# Designing a minibinder against TusC

The target is the sulfurtransferase complex subunit TusC from Piscirickettsiaceae.

Target sequence: MSKKLTFIFDKPLHGNVQAQEFVDALLMAAAFDQQLTVVFVGDGVFALLKNQNPKILDMKSMSETLDTFPLYDINDVVVEQEGLDERGLVLDQLSASYTVLSREQIAQQMLTAHHVFSF

Starting binder sequence: SPKSRANVTAEEAREALEHLEKTLPPEEYQKMKSAYEAKKALVSSPEEFEERNPFFLEFLYFRAQNN

Backbone model:
């Protein structure tokens, strides 16, 4: 069994100079047959928004990246329930590829990760 | 508890790649080496390598620690 890697999105990607390299590293890790979990918590949940305004390119770019996850066999995608609730958001962006978990459930799963990447 | 390693140095990354040559299947090693060389070619110093590629270097280090 491959070692479990967790990539945490806990802040928006827009305006973060390391965000693109973080995403590139995630996709690369998927190419090397690693067991991956991708977790969106807190303000990171904003990366999941579908953008109907073409002038907001950073959010559109992450949405396009998320659409590629199945091609890389990235299927373990977790979204924090409290992150959505506290921001008045409902998840309507990707079909069955998301798992919504409570903050406490996510914390428990994080205890089993071999390595955690965060930016 | 989960491990995390930030700020992997260029020297640690080079040593990690040398270790992986001995421990990974050849095809997998060649993919990692190709990625390493491509990223190294885009920078002009070890410091720039570290600055532009923190998560790639962290992943390389992780792979070496677990193989």
């Amino acid at each position: 069994m491959s070692k479990k890697l967790t990539f945490i999105f806990d802040k928006p990607l827009h305006g973060n100079v390391q965000a693109q390299e973080f995403v590139d590293a995630l996709l690369m890790a998927a190419a090397f047959d690693q067991q991956l979990t991708v977790v969106f918590v807190g303000d990171g949940v904003f990366a999941l928004l579908k953008n109907q305004n073409p002038k907001i390119l950073d959010m559109k770019s992450m949405s396009e990246t998320l659409d590629t996850f199945p091609l890389y066999d990235i299927n373990d995608v977790v979204v924090e329930q409290e992150g959505l609730d506290e921001r008045g958001l409902v998840l309507d962006q990707l079909s069955a590829s998301y798992t919504v978990l409570s903050r406490e459930q996510i914390a428990q799963q994080m205890l089993t990760a071999h390595h955690v990447f965060s930016f | 508890s989960p491990k995390s390693r930030a700020n992997v140095t260029a020297e640690e990354a080079r040593e990690a790649l040398e270790h992986l040559e001995k421990t990974l299947p050849p095809e997998e090693y060649q993919k990692m080496k190709s990625a390493y060389e491509a990223k190294k070619a885009l920078v002009s110093s070890p410091e720039e390598f570290e600055e532009r590629n923190p998560f790639f270097l962290e992943f390389l280090y992780f792979r070496a620690q677990n193989n």

All structures and binding outcomes here are computed predictions, and none comes from an experiment.

## Ala38Lys

The starting design serves as the first baseline. Its Ala38, in helix 2, has no stable contact with the target. With lysine here, the variant is predicted to bind worse. Lys38 finds no lasting partner either, yet the binder adopts a different pose. The effect is probably indirect, and the mutation is dropped.

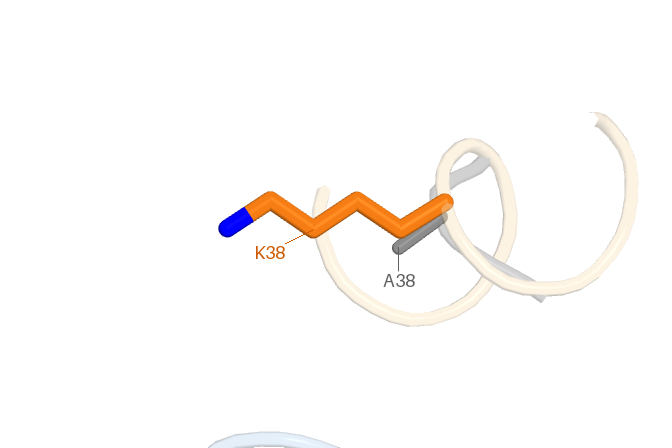
Ala38Lys, with the old binder overlaid on the new pose, the old side chain gray and the new one orange; target residues, blue in close-ups, are too distant to appear. Each close-up shows one of several predicted models, with close polar atoms joined by dashes; the text follows the consensus of the predictions, so the two can differ.

## Leu42Glu

Binder Leu42, also in helix 2 and without a persistent target contact, becomes glutamate. The ranking is essentially unchanged. Glu42 does not engage the target, and binder Phe55 stops packing against target Gln18, apparently at little cost. The baseline keeps leucine.

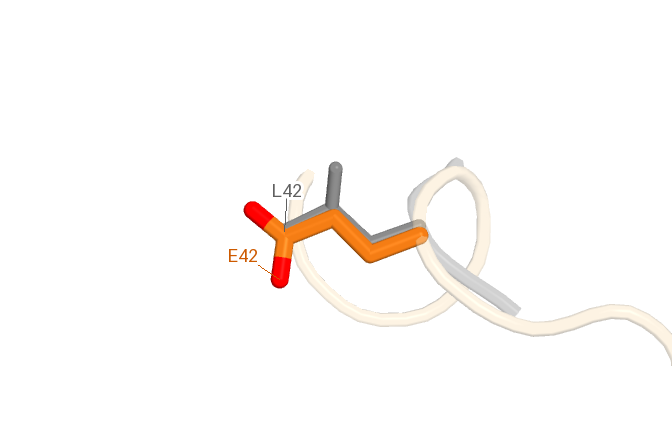
Leu42Glu, with no target residue near enough to show.

## Gln65Glu

In binder helix 4, Gln65 makes no consistent contact with the target. Swapping it for glutamate is predicted to stabilize the complex, and this variant becomes the baseline. Glu65 has no steady partner either, so contacts do not explain the gain. A longer-range effect of the negative charge is one possibility.

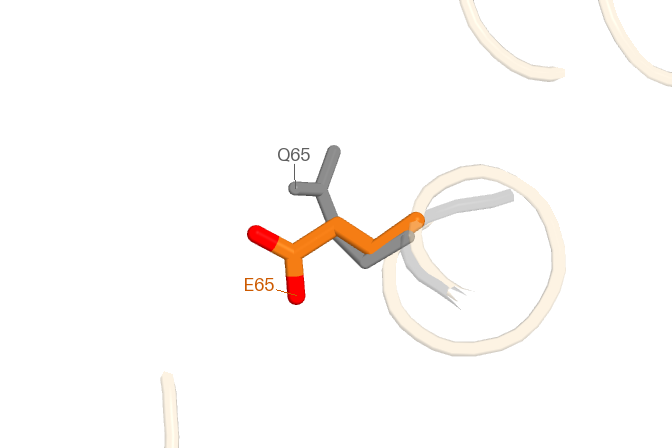
Gln65Glu, with no target residue within drawing distance.

## Phe56Tyr

Binder Phe56, in helix 4, rests against target Met28 and hydrogen-bonds through its backbone to target Glu21. Tyrosine adds a hydroxyl to the ring. The variant ranks far worse and is discarded. It cannot be placed on the target with confidence, so there are no reliable new contacts to interpret. The site may have little tolerance for a longer ring with a polar tip.

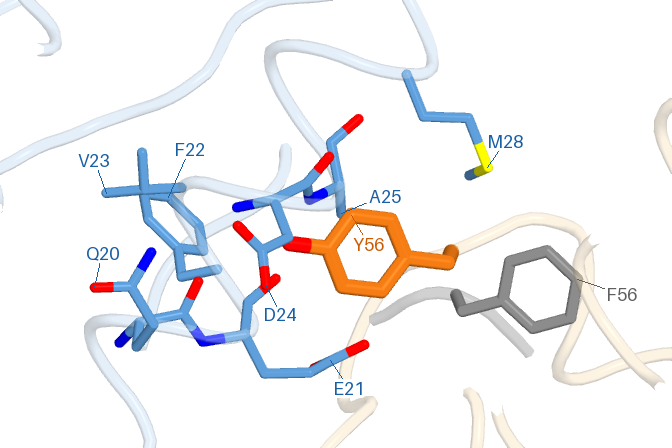
Phe56Tyr, overlaid on the earlier design's pose, with target residues including Glu21, Ala25 and Met28.

## Phe55Leu

Leucine replaces binder Phe55, a helix 4 residue that packs against target Gln18, Glu21, Phe22, Ser118 and Phe119 and makes a backbone hydrogen bond to Glu21. The result is expected to be a much weaker binder.

Leu55 keeps the hydrogen bond and touches target Glu21, Phe22, Ala25 and Phe117, but not Gln18, Ser118 or Phe119. Binder Phe59 also loses target Leu5 and Gln34, and binder Phe62 loses target His114. A branched aliphatic side chain probably cannot fill this partly aromatic site as a flat ring does. Phe55 stays.

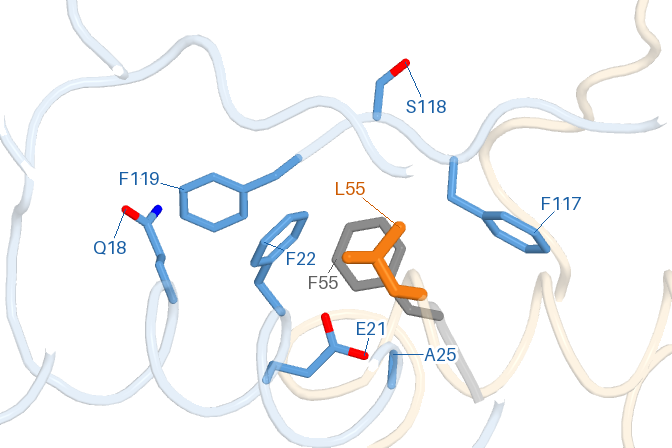
Phe55Leu among target Gln18, Glu21, Phe22, Ala25, Phe117, Ser118 and Phe119.

## Phe55Tyr

The same binder phenylalanine, which bridges target Phe22 in a helix and Phe119 in a strand, now becomes tyrosine. Predicted binding stays about level, and the baseline is unchanged.

Tyr55 retains the backbone bond to target Glu21 and packs against Glu21, Phe22 and Phe119. It no longer packs against target Gln18 or Ser118, but hydrogen-bonds to the Ser118 backbone. Binder Phe62 again loses target His114. Set beside leucine, this suggests that the aromatic ring is what matters, and that a hydroxyl is acceptable where it can find a partner.

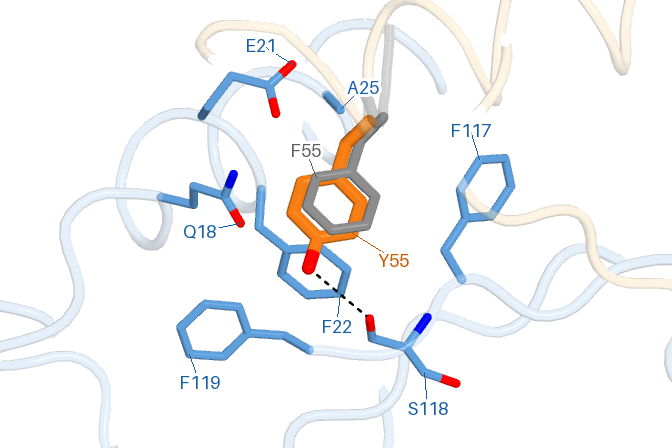
Phe55Tyr with nearby target residues, including Glu21, Phe22, Ser118 and Phe119.

## Asn66Gln

In the baseline, binder Asn66 in helix 4 lies against target Lys3 and hydrogen-bonds to target His114. Glutamine extends the side chain by one methylene. This is predicted to destabilize the complex, so asparagine remains.

Gln66 still touches target Lys3 but lacks the hydrogen bond, perhaps because its amide reaches too far. Binder Lys31 also loses its hydrogen bond to the backbone of target Ala31, and binder Phe55 parts from target Ser118.

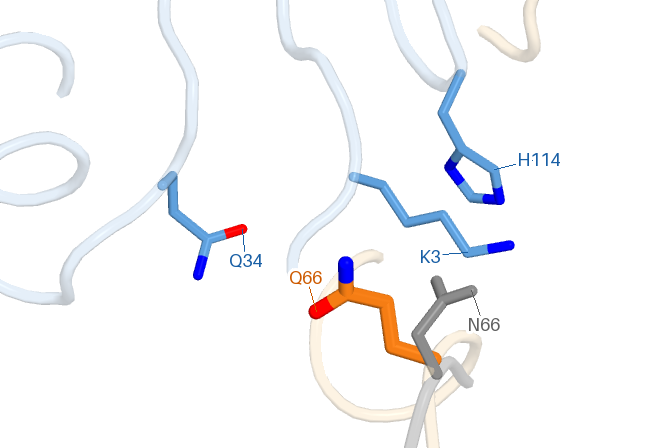
Asn66Gln beside target Lys3, Gln34 and His114.

## Phe56Ile

Isoleucine takes the place of binder Phe56, which contacts target Met28 and bonds through its backbone to target Glu21. The variant is predicted to bind far worse and is set aside.

Ile56 preserves both contacts and adds target Ala25, while binder Lys39 gains a salt bridge to target Asp24. The contacts therefore do not account for the decline. Since tyrosine also fares poorly, the exact shape of phenylalanine may matter, possibly for the binder's own packing.

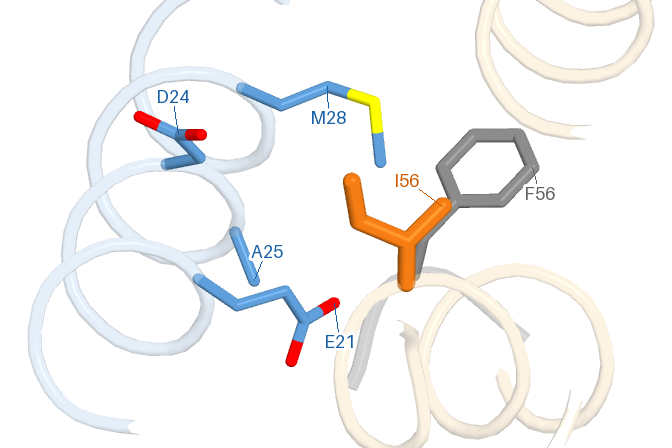
Phe56Ile with target Glu21, Asp24, Ala25 and Met28.

## Ala38Glu

Binder Ala38, still without a regular target partner, is changed to glutamate. The variant ranks about even with the baseline and is not adopted. Glu38 makes no lasting target contact. The position evidently accepts a larger side chain, so the earlier loss with lysine may reflect its positive charge or particular reach.

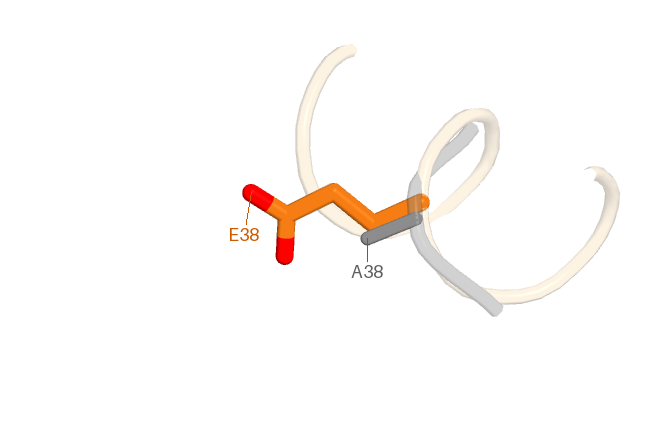
Ala38Glu, with the target too far away to be drawn.

## Met32Arg

Met32, in binder helix 2, packs against target Phe32. Mutating it to arginine is predicted to destabilize the complex greatly, and methionine is kept. No dependable binding pose emerges. A plausible reading is that flexible, nonpolar methionine covers the target's ring well, whereas a charged guanidinium group is costly to bury there.

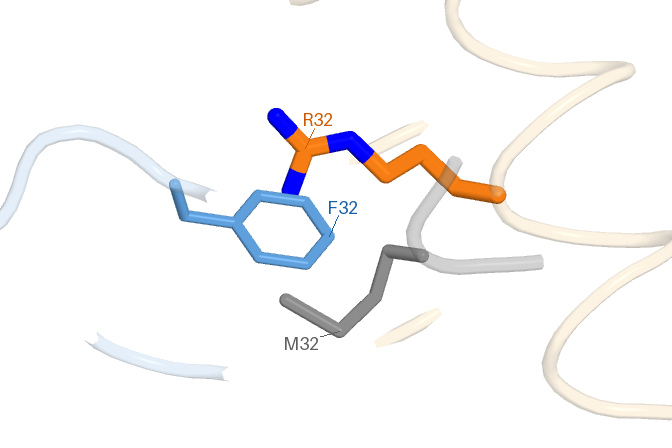
Met32Arg, superposed on the earlier design's pose, next to target Phe32.

## Glu58Gly

Binder Glu58, in helix 4, hydrogen-bonds to target His115 and leans on target Phe117. Glycine removes the side chain altogether. A much weaker binder is expected, and the mutation is rejected.

Gly58 only grazes target Phe117. Binder Arg63 gains packing against target Phe32, but binder Phe59 loses target Phe117, and the hydrogen bonds from binder Lys31 to target Ala31 and from binder Asn66 to target His114 disappear. Losing glutamate's interactions is a likely cause, and glycine may also loosen the helix.

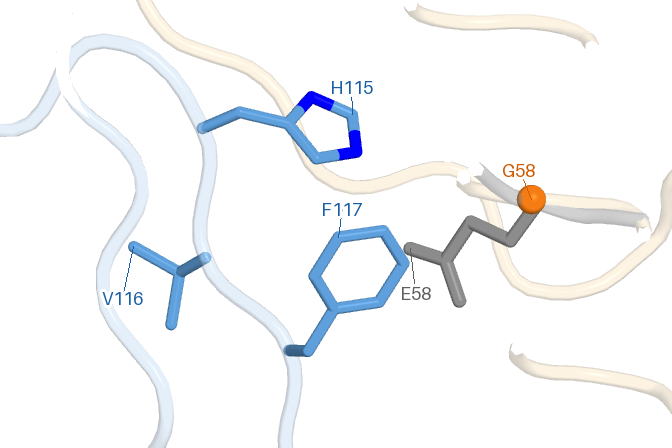
Glu58Gly facing target His115, Val116 and Phe117.

## Pro54Val

At the start of binder helix 4, Pro54 lightly brushes target Gln18 and Glu21. The valine variant ranks worse, leaving proline in place. Val54 makes a backbone hydrogen bond to target Glu21, consistent with valine having the amide hydrogen that proline lacks. That bond may not repay the loss of proline's rigidity, which suits the first turn of a helix.

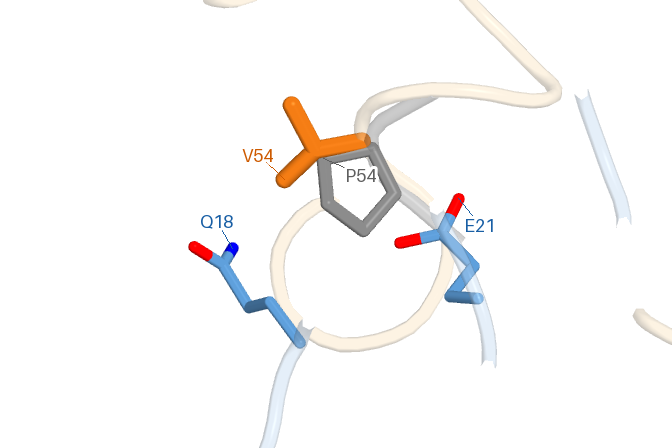
Pro54Val near target Gln18 and Glu21.

## Asn53Glu

Binder Asn53, in the loop just before helix 4, makes only glancing contact with target Glu21. With glutamate substituted, the design is predicted to bind much worse and is not carried forward.

Glu53 puts a negative charge close to that of target Glu21, and the pose shifts. Binder Lys3 loses its backbone pairing with target Val116, binder Lys31 its bond to target Ala31, and binder Phe55 its contact with target Ser118. Repulsion between the carboxylates is the likely trigger.

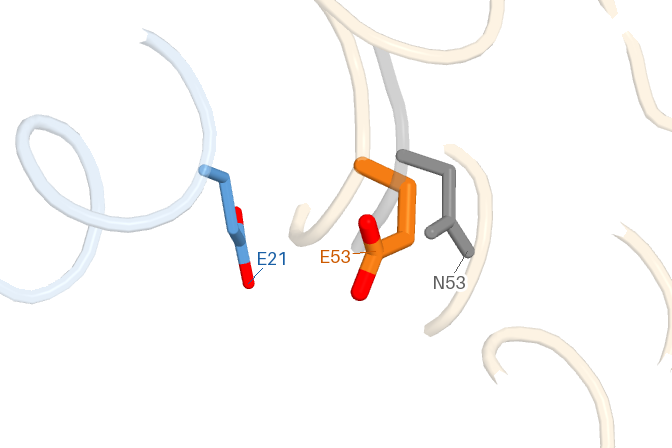
Asn53Glu alongside target Glu21.

## Glu58Asn

Binder Glu58, the partner of target His115 and Phe117, becomes the shorter, neutral asparagine. This variant ranks far below the baseline, which stands.

Asn58 keeps both the hydrogen bond and the packing, but binder Phe62 and Asn66 lose their contacts with target His114. A hydrogen bond alone thus seems insufficient. Glutamate's charge or length may be needed to seat helix 4 against the target strand.

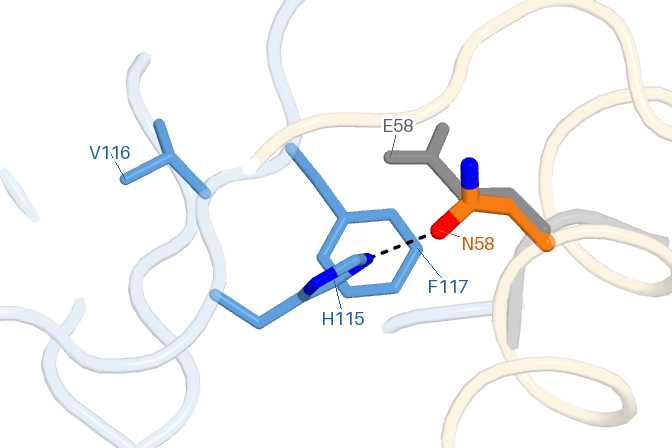
Glu58Asn opposite target His115, Val116 and Phe117.

## Glu58Met

Methionine, similar in length but nonpolar, replaces binder Glu58 at its contact with target His115 and Phe117. The mutation is predicted to destabilize the complex severely, so glutamate stays. The variant has no trustworthy placement on the target. Taken with glycine and asparagine, this suggests that the site favors a carboxylate at glutamate's reach.

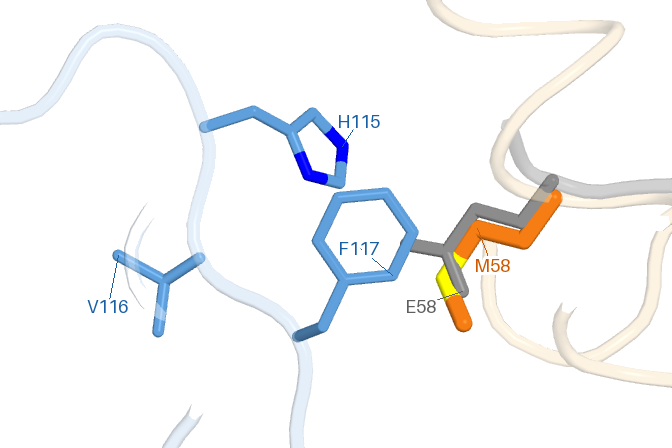
Glu58Met shown with target His115, Val116 and Phe117.

## Phe62Tyr

Binder Phe62, in helix 4, sits against target Leu5, His114 and His115. Its tyrosine variant is expected to be a far weaker binder and is dropped. Tyr62 holds no stable contact with the target. The hydroxyl probably lacks room or a partner near nonpolar target Leu5, in contrast to the same substitution at binder position 55.

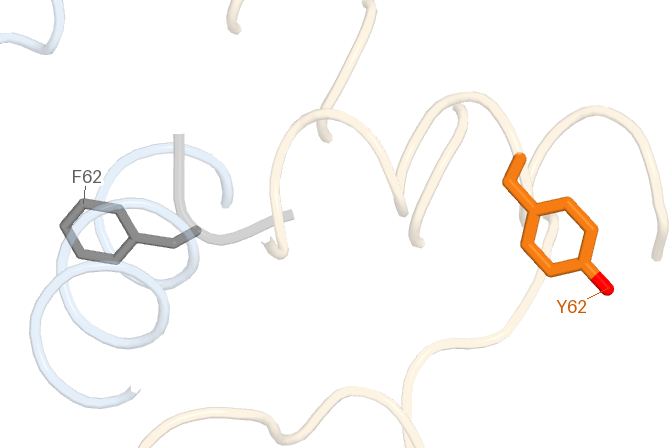
Phe62Tyr, with the old binder overlaid on the new pose and no target residue close enough to show.

## Arg63Met

Binder Arg63, in helix 4, only skims target Phe32 and Gln34. With methionine in its place, the design is predicted to bind better and becomes the baseline, with Glu65 retained.

Met63 packs against target Phe32, as binder Glu28 now does too. Target Gln34 trades binder Phe59 for Phe62, which loses target His114. Methionine likely gives target Phe32 a better nonpolar cover than arginine does, echoing the preference at binder position 32.

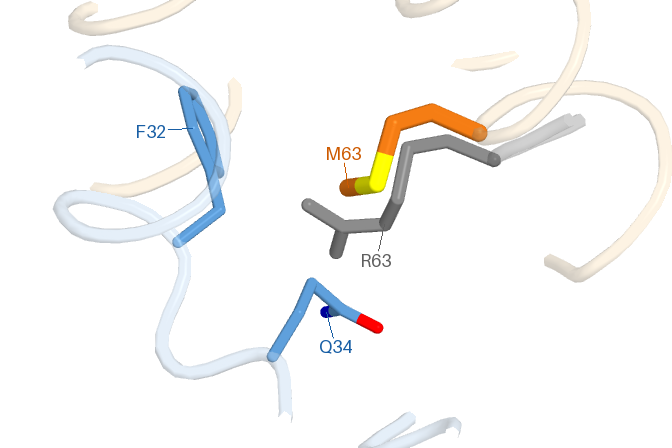
Arg63Met next to target Phe32 and Gln34.

## Phe56Tyr on the Arg63Met/Gln65Glu baseline

Tyrosine again replaces binder Phe56, whose only steady target contact is now the backbone hydrogen bond to Glu21. The variant ranks much worse and is not kept.

Tyr56 scarcely reaches target Glu21, and the pose moves. Binder Leu24 and Pro25 meet target Phe32, and binder Lys31 meets target Met28. However, binder Pro2 leaves target Ala113, and binder Lys3 loses its backbone bonds to target His114 and Val116. As before, departing from phenylalanine's shape may disturb how the whole binder sits.

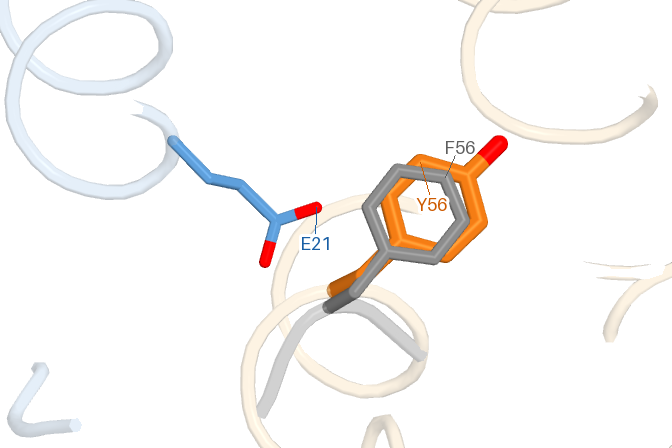
Phe56Tyr near target Glu21, with the old binder superposed on the new pose.

## The final design

The best design overall is Arg63Met/Gln65Glu. It ranks far better than the starting binder, and its interface is predicted with confidence.

Final binder sequence: SPKSRANVTAEEAREALEHLEKTLPPEEYQKMKSAYEAKKALVSSPEEFEERNPFFLEFLYFMAENN

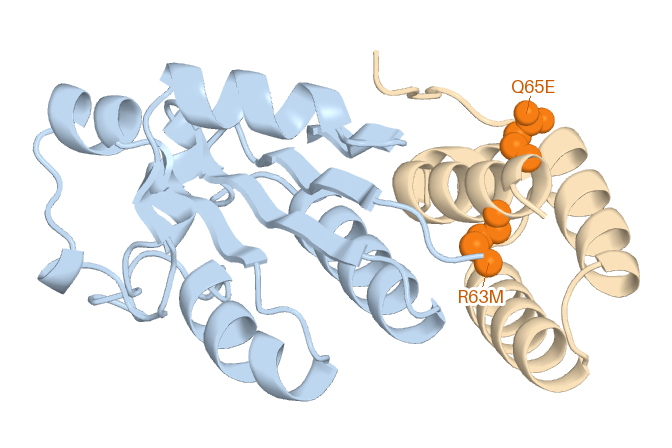
The whole final complex, with the target pale blue, the binder pale orange and the Arg63Met/Gln65Glu side chains as orange spheres.

## What this target wants from a binder

The predictions favor an interface carried by binder helix 4. Position 55 needs an aromatic ring, phenylalanine or tyrosine, against target Phe22 and Phe119. Positions 56 and 62 favor phenylalanine, position 58 glutamate facing target His115, and position 66 asparagine over glutamine. Binder Phe59, never mutated, packs against target Met28, Ala29, Phe32 and Phe117.

Around target Phe32, the predictions prefer methionine to arginine at binder positions 32 and 63. They also favor proline at binder position 54, where helix 4 begins and offers its backbone to target Glu21, and glutamate at position 65, though no contact explains why. At the binder's N-terminus, Pro2 rests against target Ala113 and Val116, and Lys3 pairs backbone to backbone with target His114 and Val116, although neither position is tested by mutation.

In the binder, the predictions argue against a negative charge at position 53, lysine at 38, tyrosine at 56 or 62, branched aliphatic replacements for the rings at 55 and 56, and loss of the carboxylate at 58.